Shaping a nanobody against a DUF86 domain-containing protein

The site on this bacterial DUF86 domain-containing protein poses a problem of mixed chemistry. Its helices set oily side chains, which favor burial, beside charged ones, which are costly to separate from water, and a binder has to accommodate both.

The target sequence is: MSERGDASVIDRKILDAASKLGDPYKVLNDTLKSYLIKRIVELTQIIRRFEKKYGVNFKEFEGRNLLDQLGHTWEVEEDYYEWDRAVTELERLEEILMELV

The starting binder, a nanobody of 122 residues, is: EVKLVESGGGLVQPGGSLRLSCAASGFTISNFLMAWYRQTPGKQRDLVADINTDGRTNYGDSVKGRFTISRDNTKNTVYLQMNSLKPEDTAVYYCTAFLELIFTGKTYPYSWGQGTQVTVSS

This is the structural model for those sequences.
């Protein structure tokens, strides 16, 4: 009960603040788009770094089972997990962005 | 502030050359598809050239063989070398940045410059 009530109060304050800047739905939509684009750029940089390091995209890395072929070193395993997280999150953020446009 | 500033436009005789520059600030161009568009009054903007993050280029049919797009990521700048200029090339030239979305396969518009005038007349 209280957590739901607290969340409702916060949502109203955000909407009220946005209303002072202009059409609140446009203001919030534009702000969310800016956040999404910033995150997408950051994740893309991470993915490009791994693509350069390994010479393949993530699907090829997994499809060729390159983790096994490169011997499961600590470095390659940590890269794989970081790369996987970046790819997964990037896909999610791109979907959210396209729903707003 | 994300910003693109074009320069290098001007008046030139037919057959002449110009080099346009586009300086980016507030972001690094290395992760963006960069493009030049042009517009004459009352008409839609036309793609002139683009260059992706890997350096691959694409050109509008009317400028192939005459114009060259290039990027210098260390200077955060894109160039358009325009040779063998024709009166039909007269337009305002706009530098643009697009984010290439990996999963949707779409390009998302990120920034447009204010434009630089190119006039080709005898």

Every structure and binding outcome here is computed, and none is measured. Residues are numbered sequentially along each chain, without an antibody numbering scheme. All substitutions are in the binder, and each design is made from and compared with the best so far, called the template.

1. Q: Does L101->H/F103->T do anything to binding at all? A: Yes, it greatly weakens predicted binding. In the template's CDR3 loop, L101 lies against target E94, L97 and M98, while F103 covers target V87, L90, E91 and E94. With histidine and threonine there, no reliable binding position emerges. Lost hydrophobic contact is a likely cause, though the two substitutions cannot be judged separately. The starting binder remains the template.

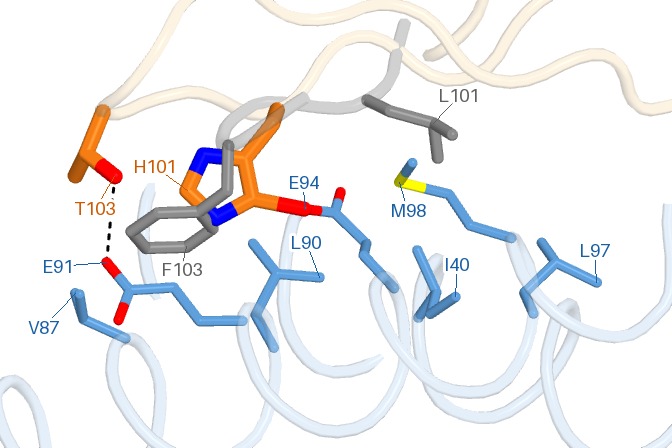
L101->H/F103->T near target V87, L90, E94 and M98, with old side chains gray, new ones orange and target residues blue. Dashes in these pictures mark polar contacts in a single prediction; only those that persist from model to model count as bonds in the text.

2. Q: After I102->L/F103->N, does the binder attach better than before? A: No, it is predicted to attach about as before. Binder L102 keeps the contact with target L90 and adds I47, while the smaller, polar N103 gives up target V87 and L90. Both positions retain their backbone hydrogen bonds to target E94. Gains and losses may cancel, and neither substitution is kept.

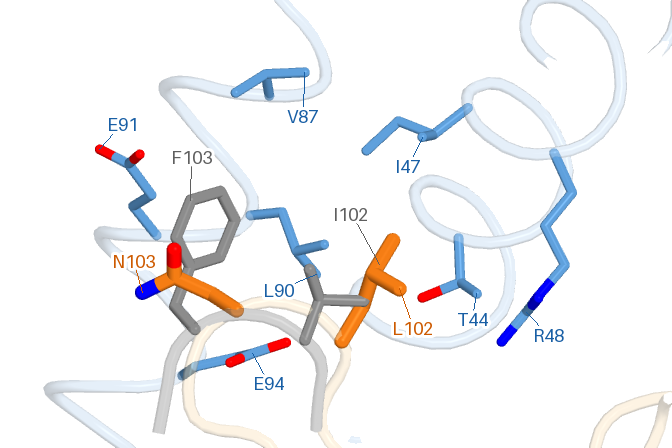
I102->L/F103->N beside target I47, V87, L90, E91 and E94.

3. Q: Does Y108->I/Y110->D reduce the binder's affinity for the target? A: Yes, predicted affinity decreases. Both CDR3 tyrosines rest on target I37, and Y108 also reaches target L97 and V101. Isoleucine meets target M98 and V101 instead, and aspartate only grazes I37. Uncovering part of this oily patch plausibly explains the loss, and the template keeps both tyrosines.

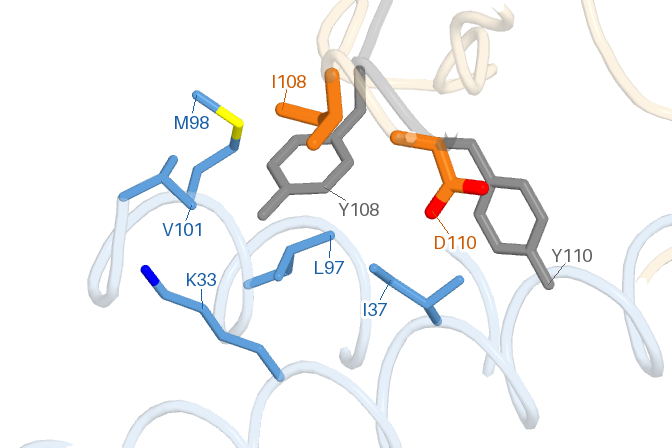
Y108->I/Y110->D with target I37, L97, M98 and V101.

4. Q: Does F103->Y/Y108->A have any effect on binding? A: Yes, it weakens modelled binding. A hydroxyl is added to the ring facing target V87 and L90, while the ring spanning target I37, L97 and V101 is cut back to a methyl group. Either could disturb hydrophobic packing, but the new complex is too uncertain to show how. The template is unchanged.

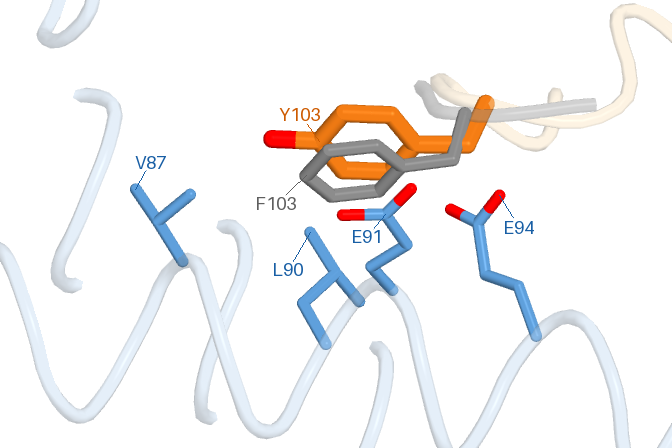
F103->Y beside target V87, L90, E91 and E94.

5. Q: Could you say whether the binder attaches better after T104->L? A: Yes, it is predicted to attach better. The CDR3 threonine touches target M98 and makes a backbone hydrogen bond to target E94. Leucine preserves both and also lies against E94 and E95, probably because its longer side chain can cover the carbon stems of these glutamates. Elsewhere, binder N31 gains target V41, and binder L99 gains target I37. This design becomes the template.

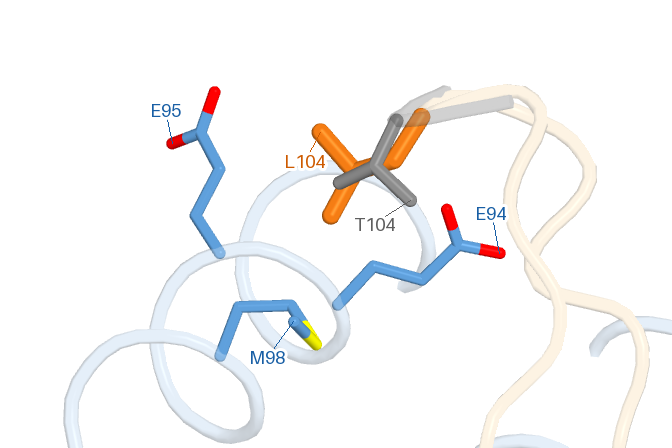
T104->L with target E94, E95 and M98.

6. Q: Does E100->R/L101->K/I102->R lower affinity? A: Yes, computed affinity falls sharply. In the template, E100 only brushes target R48 and E94, L101 sits against target I40, E94 and M98, and I102 meets target L90. The variant cannot be placed reliably. Positive charges might seem suited to the target's glutamates, but they probably fit poorly where oily side chains were packed. The template stands.

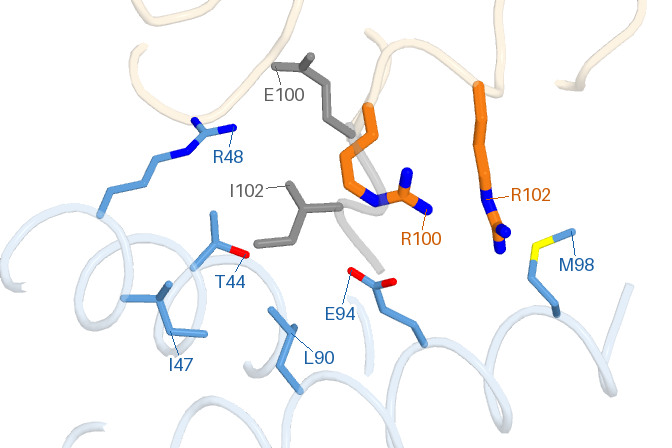
E100->R/I102->R, laid onto the earlier design's pose, near target R48, L90 and E94.

7. Q: Does L99->F change binding at all? A: Yes, it is expected to weaken it. This CDR3 leucine rests on target I40 and I37. Phenylalanine keeps both and reaches target V41, but binder N31 loses its own contact with V41. The bulkier ring may displace a useful neighbor, so reaching more of the target need not help. Leucine stays.

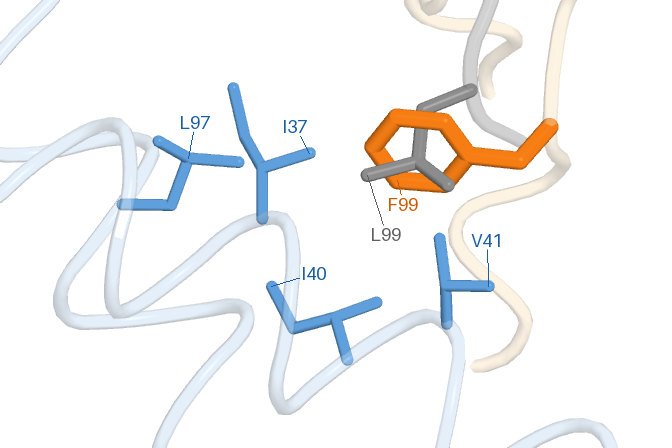
L99->F among target I37, I40, V41 and L97.

8. Q: Does the binder hold the target better after E100->D? A: No, it is predicted to hold less well. Binder E100 makes only glancing contact with target R48 and E94, and the shorter aspartate grazes E94 alone. Glutamate's reach may allow some attraction to the positive R48, though such faint contacts do not firmly explain the result. The template keeps E100.

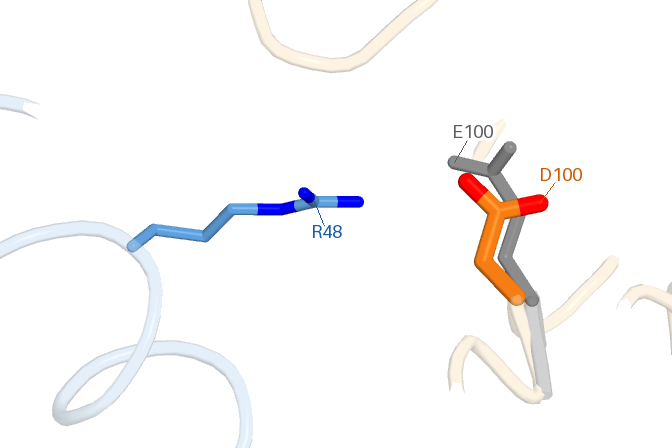
E100->D near target R48.

9. Q: Does N31->T/F103->N cost the binder affinity? A: Yes, modelled affinity decreases. In CDR1, N31 touches target V41 and hydrogen-bonds to Q45, whereas threonine meets only target T44. Binder N103 adds a hydrogen bond to target E94 but leaves V87 and L90. Binder I102 also loses target L90, and L104 loses its backbone bond to E94. The new bond apparently cannot repay these losses, and the pair is dropped.

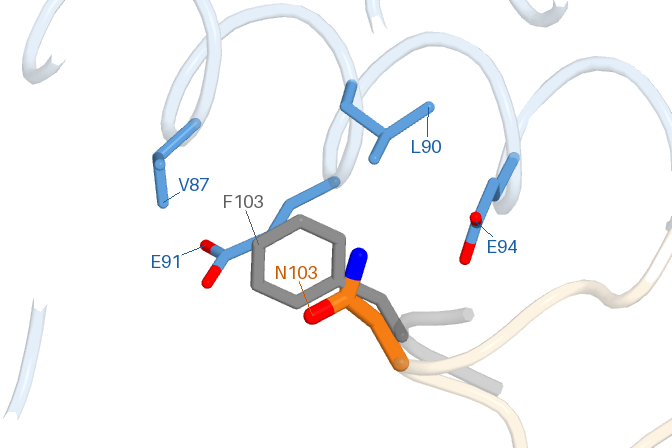
F103->N with target V87, L90, E91 and E94.

10. Q: Does L99->F/L104->I/Y108->R do anything to binding? A: Yes, it severely weakens predicted binding, and no dependable arrangement is found. L99->F is already unfavorable alone. In addition, isoleucine branches close to the backbone that bonds to target E94, and arginine brings charge where tyrosine covered target I37 and L97. Each may contribute, and none is carried forward.

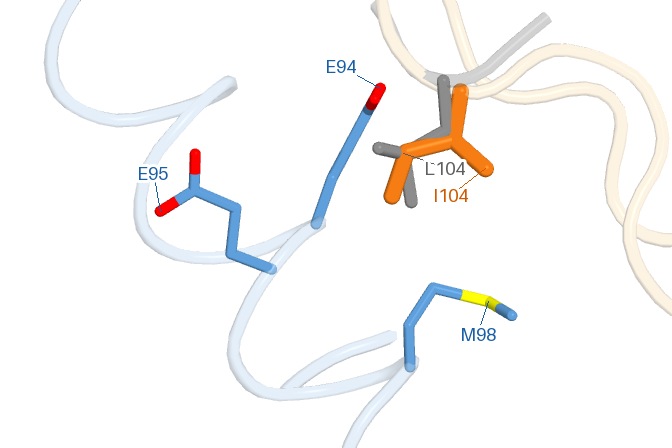
L104->I beside target E94, E95 and M98.

11. Q: After S30->R, is attachment any better? A: No, computed attachment is about as before. Neither serine nor arginine at this CDR1 position makes lasting contact with the target. The side chain probably stays in water, where extra length and charge matter little. The template retains serine.

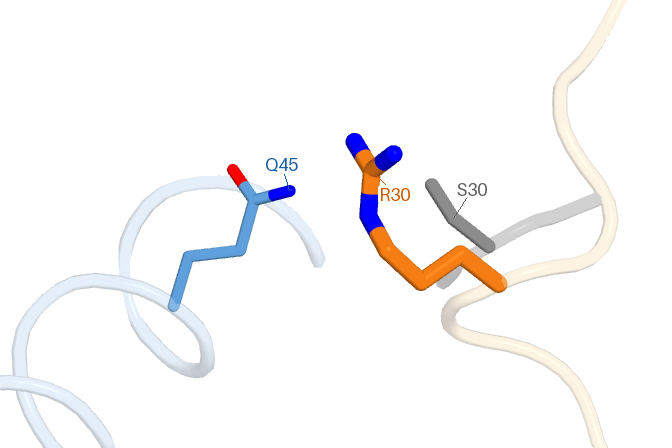
S30->R shown with target Q45.

12. Q: Does L99->P/F103->W/Y110->F reduce affinity? A: Yes, predicted affinity drops steeply, leaving the binder without a clear placement. Proline restricts the backbone where leucine met target I37 and I40, tryptophan enlarges the ring beside target L90, and phenylalanine removes a hydroxyl from the residue on target I37. A distorted or crowded CDR3 is plausible, but no single cause is isolated. The template is unchanged.

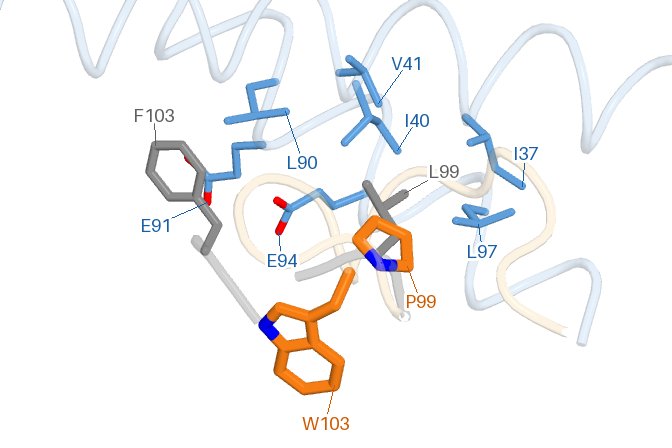
L99->P/F103->W, laid onto the earlier design's pose, with target I37, I40, L90 and E94.

13. Q: Does L101->N/I102->N make any difference to binding? A: Yes, it makes modelled binding far weaker. Together, the original side chains contact target I40, L90, E94 and M98. With asparagines, no trustworthy complex forms. Their amides are similar in size but need hydrogen-bond partners, which the oily parts of this surface probably cannot supply. Neither is kept.

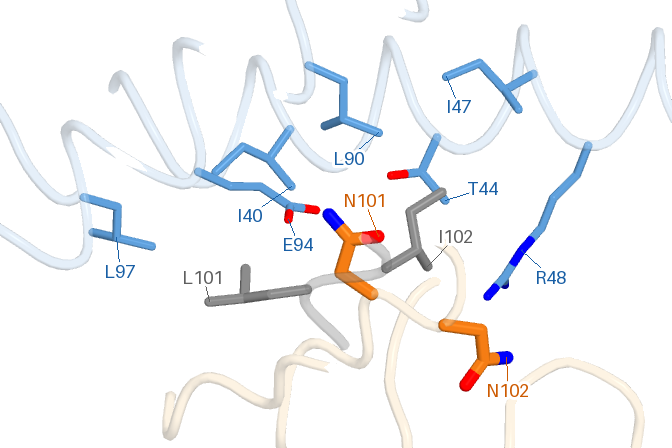
L101->N/I102->N, laid onto the earlier design's pose, near target I40, T44, L90 and E94.

14. Q: Could you say whether D54->E/F103->L/Y110->L makes the binder attach better? A: Yes, it is expected to attach better. Binder L103 keeps the ring's contacts with target V87, L90, E91 and E94, and L110 still meets target I37, so these contacts do not require aromatic rings. Binder E54, in CDR2, has no lasting partner, while I102 gains target T44. The contacts do not reveal which substitution helps. All three enter the template.

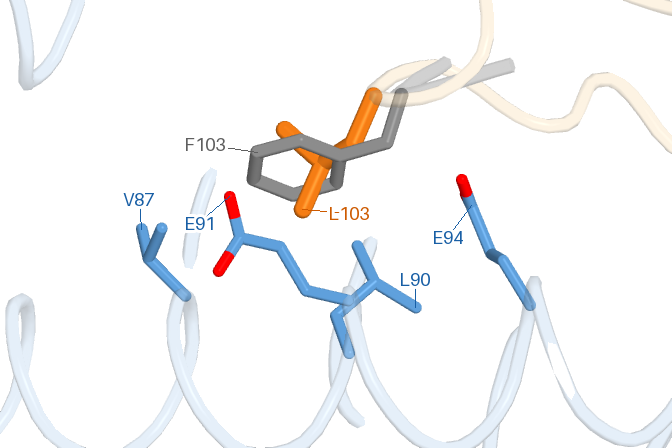
F103->L against target V87, L90, E91 and E94.

15. Q: Does L101->N alone lower affinity? A: Yes, computed affinity decreases greatly. Leucine nestles against target I40, E94 and M98, whereas the asparagine variant has no reliable fit. This isolates binder position 101 and suggests that its hydrophobic packing is central, consistent with the designs that put histidine or lysine there. The template keeps L101.

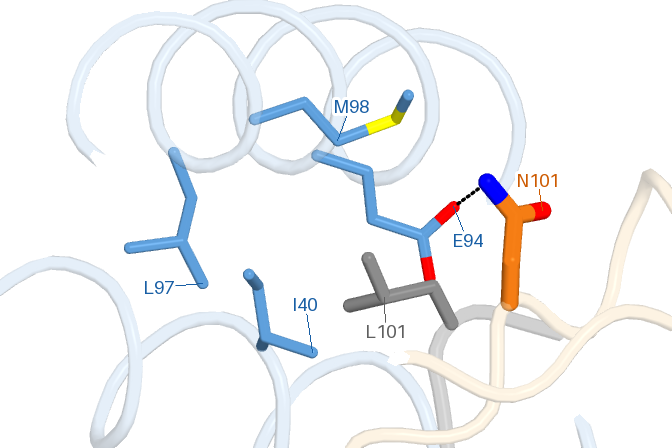
L101->N among target I40, E94, L97 and M98.

16. Q: Does L99->F/L103->I affect binding at all? A: Yes, it weakens predicted binding by a wide margin. Binder F99 still touches target I37 and I40. I103 keeps its backbone bond to target E94 but loses V87, while binder I102 gains target I47. These modest shifts do not explain so large a loss, although isoleucine's branching may compound the penalty seen with L99->F alone. The template stands.

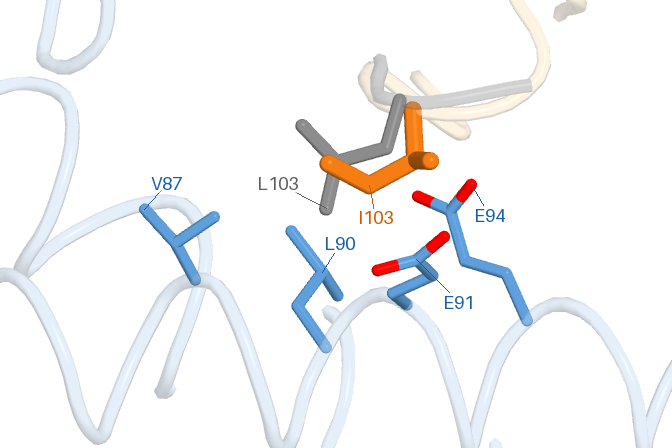
L103->I beside target V87, L90, E91 and E94.

17. Q: After I29->V/L110->Y, does the binder attach better than before? A: Yes, modelled attachment improves. The restored tyrosine rests on target I37, as leucine did, and position 29 in CDR1 has no lasting contact in either form. Binder E54 now forms a salt bridge with target R48. That charge pairing or the broader ring may help, but neither substitution can be credited alone. Both are carried forward.

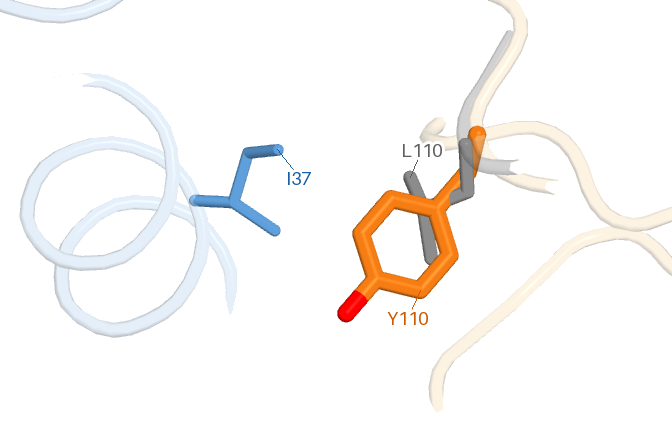
L110->Y next to target I37.

18. Q: Does E100->R/Y108->W reduce the binder's affinity? A: Yes, expected affinity decreases. Binder E100 skims target I40 and E94, while arginine finds no steady partner. Tryptophan covers target I37, L97 and V101 just as tyrosine does. Reversing a charge near target R48 or enlarging the ring could be responsible, but the contacts leave this open. Neither substitution is kept.

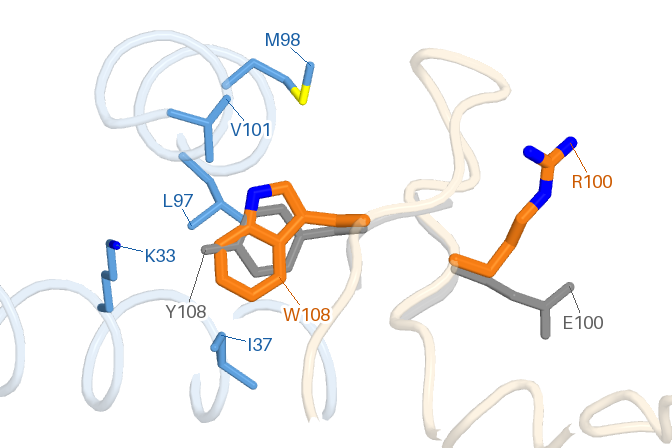
E100->R/Y108->W with target I37, L97, M98 and V101.

The best overall is design 17, which is predicted to bind far better than the starting nanobody and differs from it by I29->V/D54->E/F103->L/T104->L.

Its sequence is: EVKLVESGGGLVQPGGSLRLSCAASGFTVSNFLMAWYRQTPGKQRDLVADINTEGRTNYGDSVKGRFTISRDNTKNTVYLQMNSLKPEDTAVYYCTAFLELILLGKTYPYSWGQGTQVTVSS

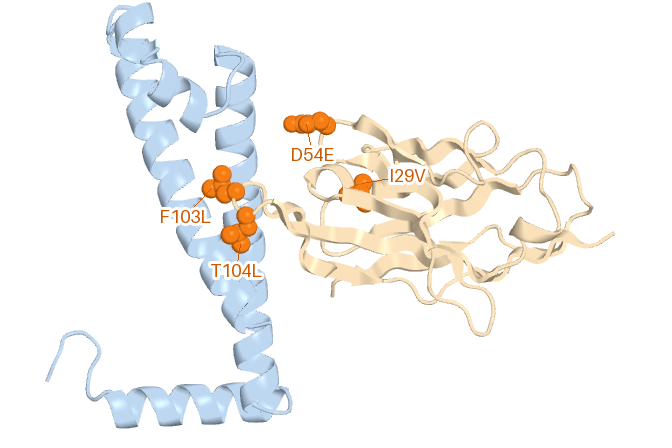
The whole final complex, with the target pale blue, the binder pale orange and side chains that differ from the start as orange spheres.

For this target, the predictions favor a hydrophobic CDR3 whose positions 102 to 104 make backbone hydrogen bonds to target E94. Single substitutions support leucine at binder 99, against target I37 and I40, at 104, against target E94, and especially at 101, against target I40 and M98. Combined substitutions give looser support for isoleucine or leucine at binder 102 and leucine at 103, around target L90, and for tyrosines at binder 108 and 110, over target I37.

Around this core, the favored design pairs binder N31 with target Q45 and binder E54 with target R48, and keeps glutamate at binder 100. The predictions argue against polar or charged residues at binder 101, phenylalanine at 99 and aspartate at 100. Less directly, they also discourage adding positive charge to CDR3 or replacing Y108.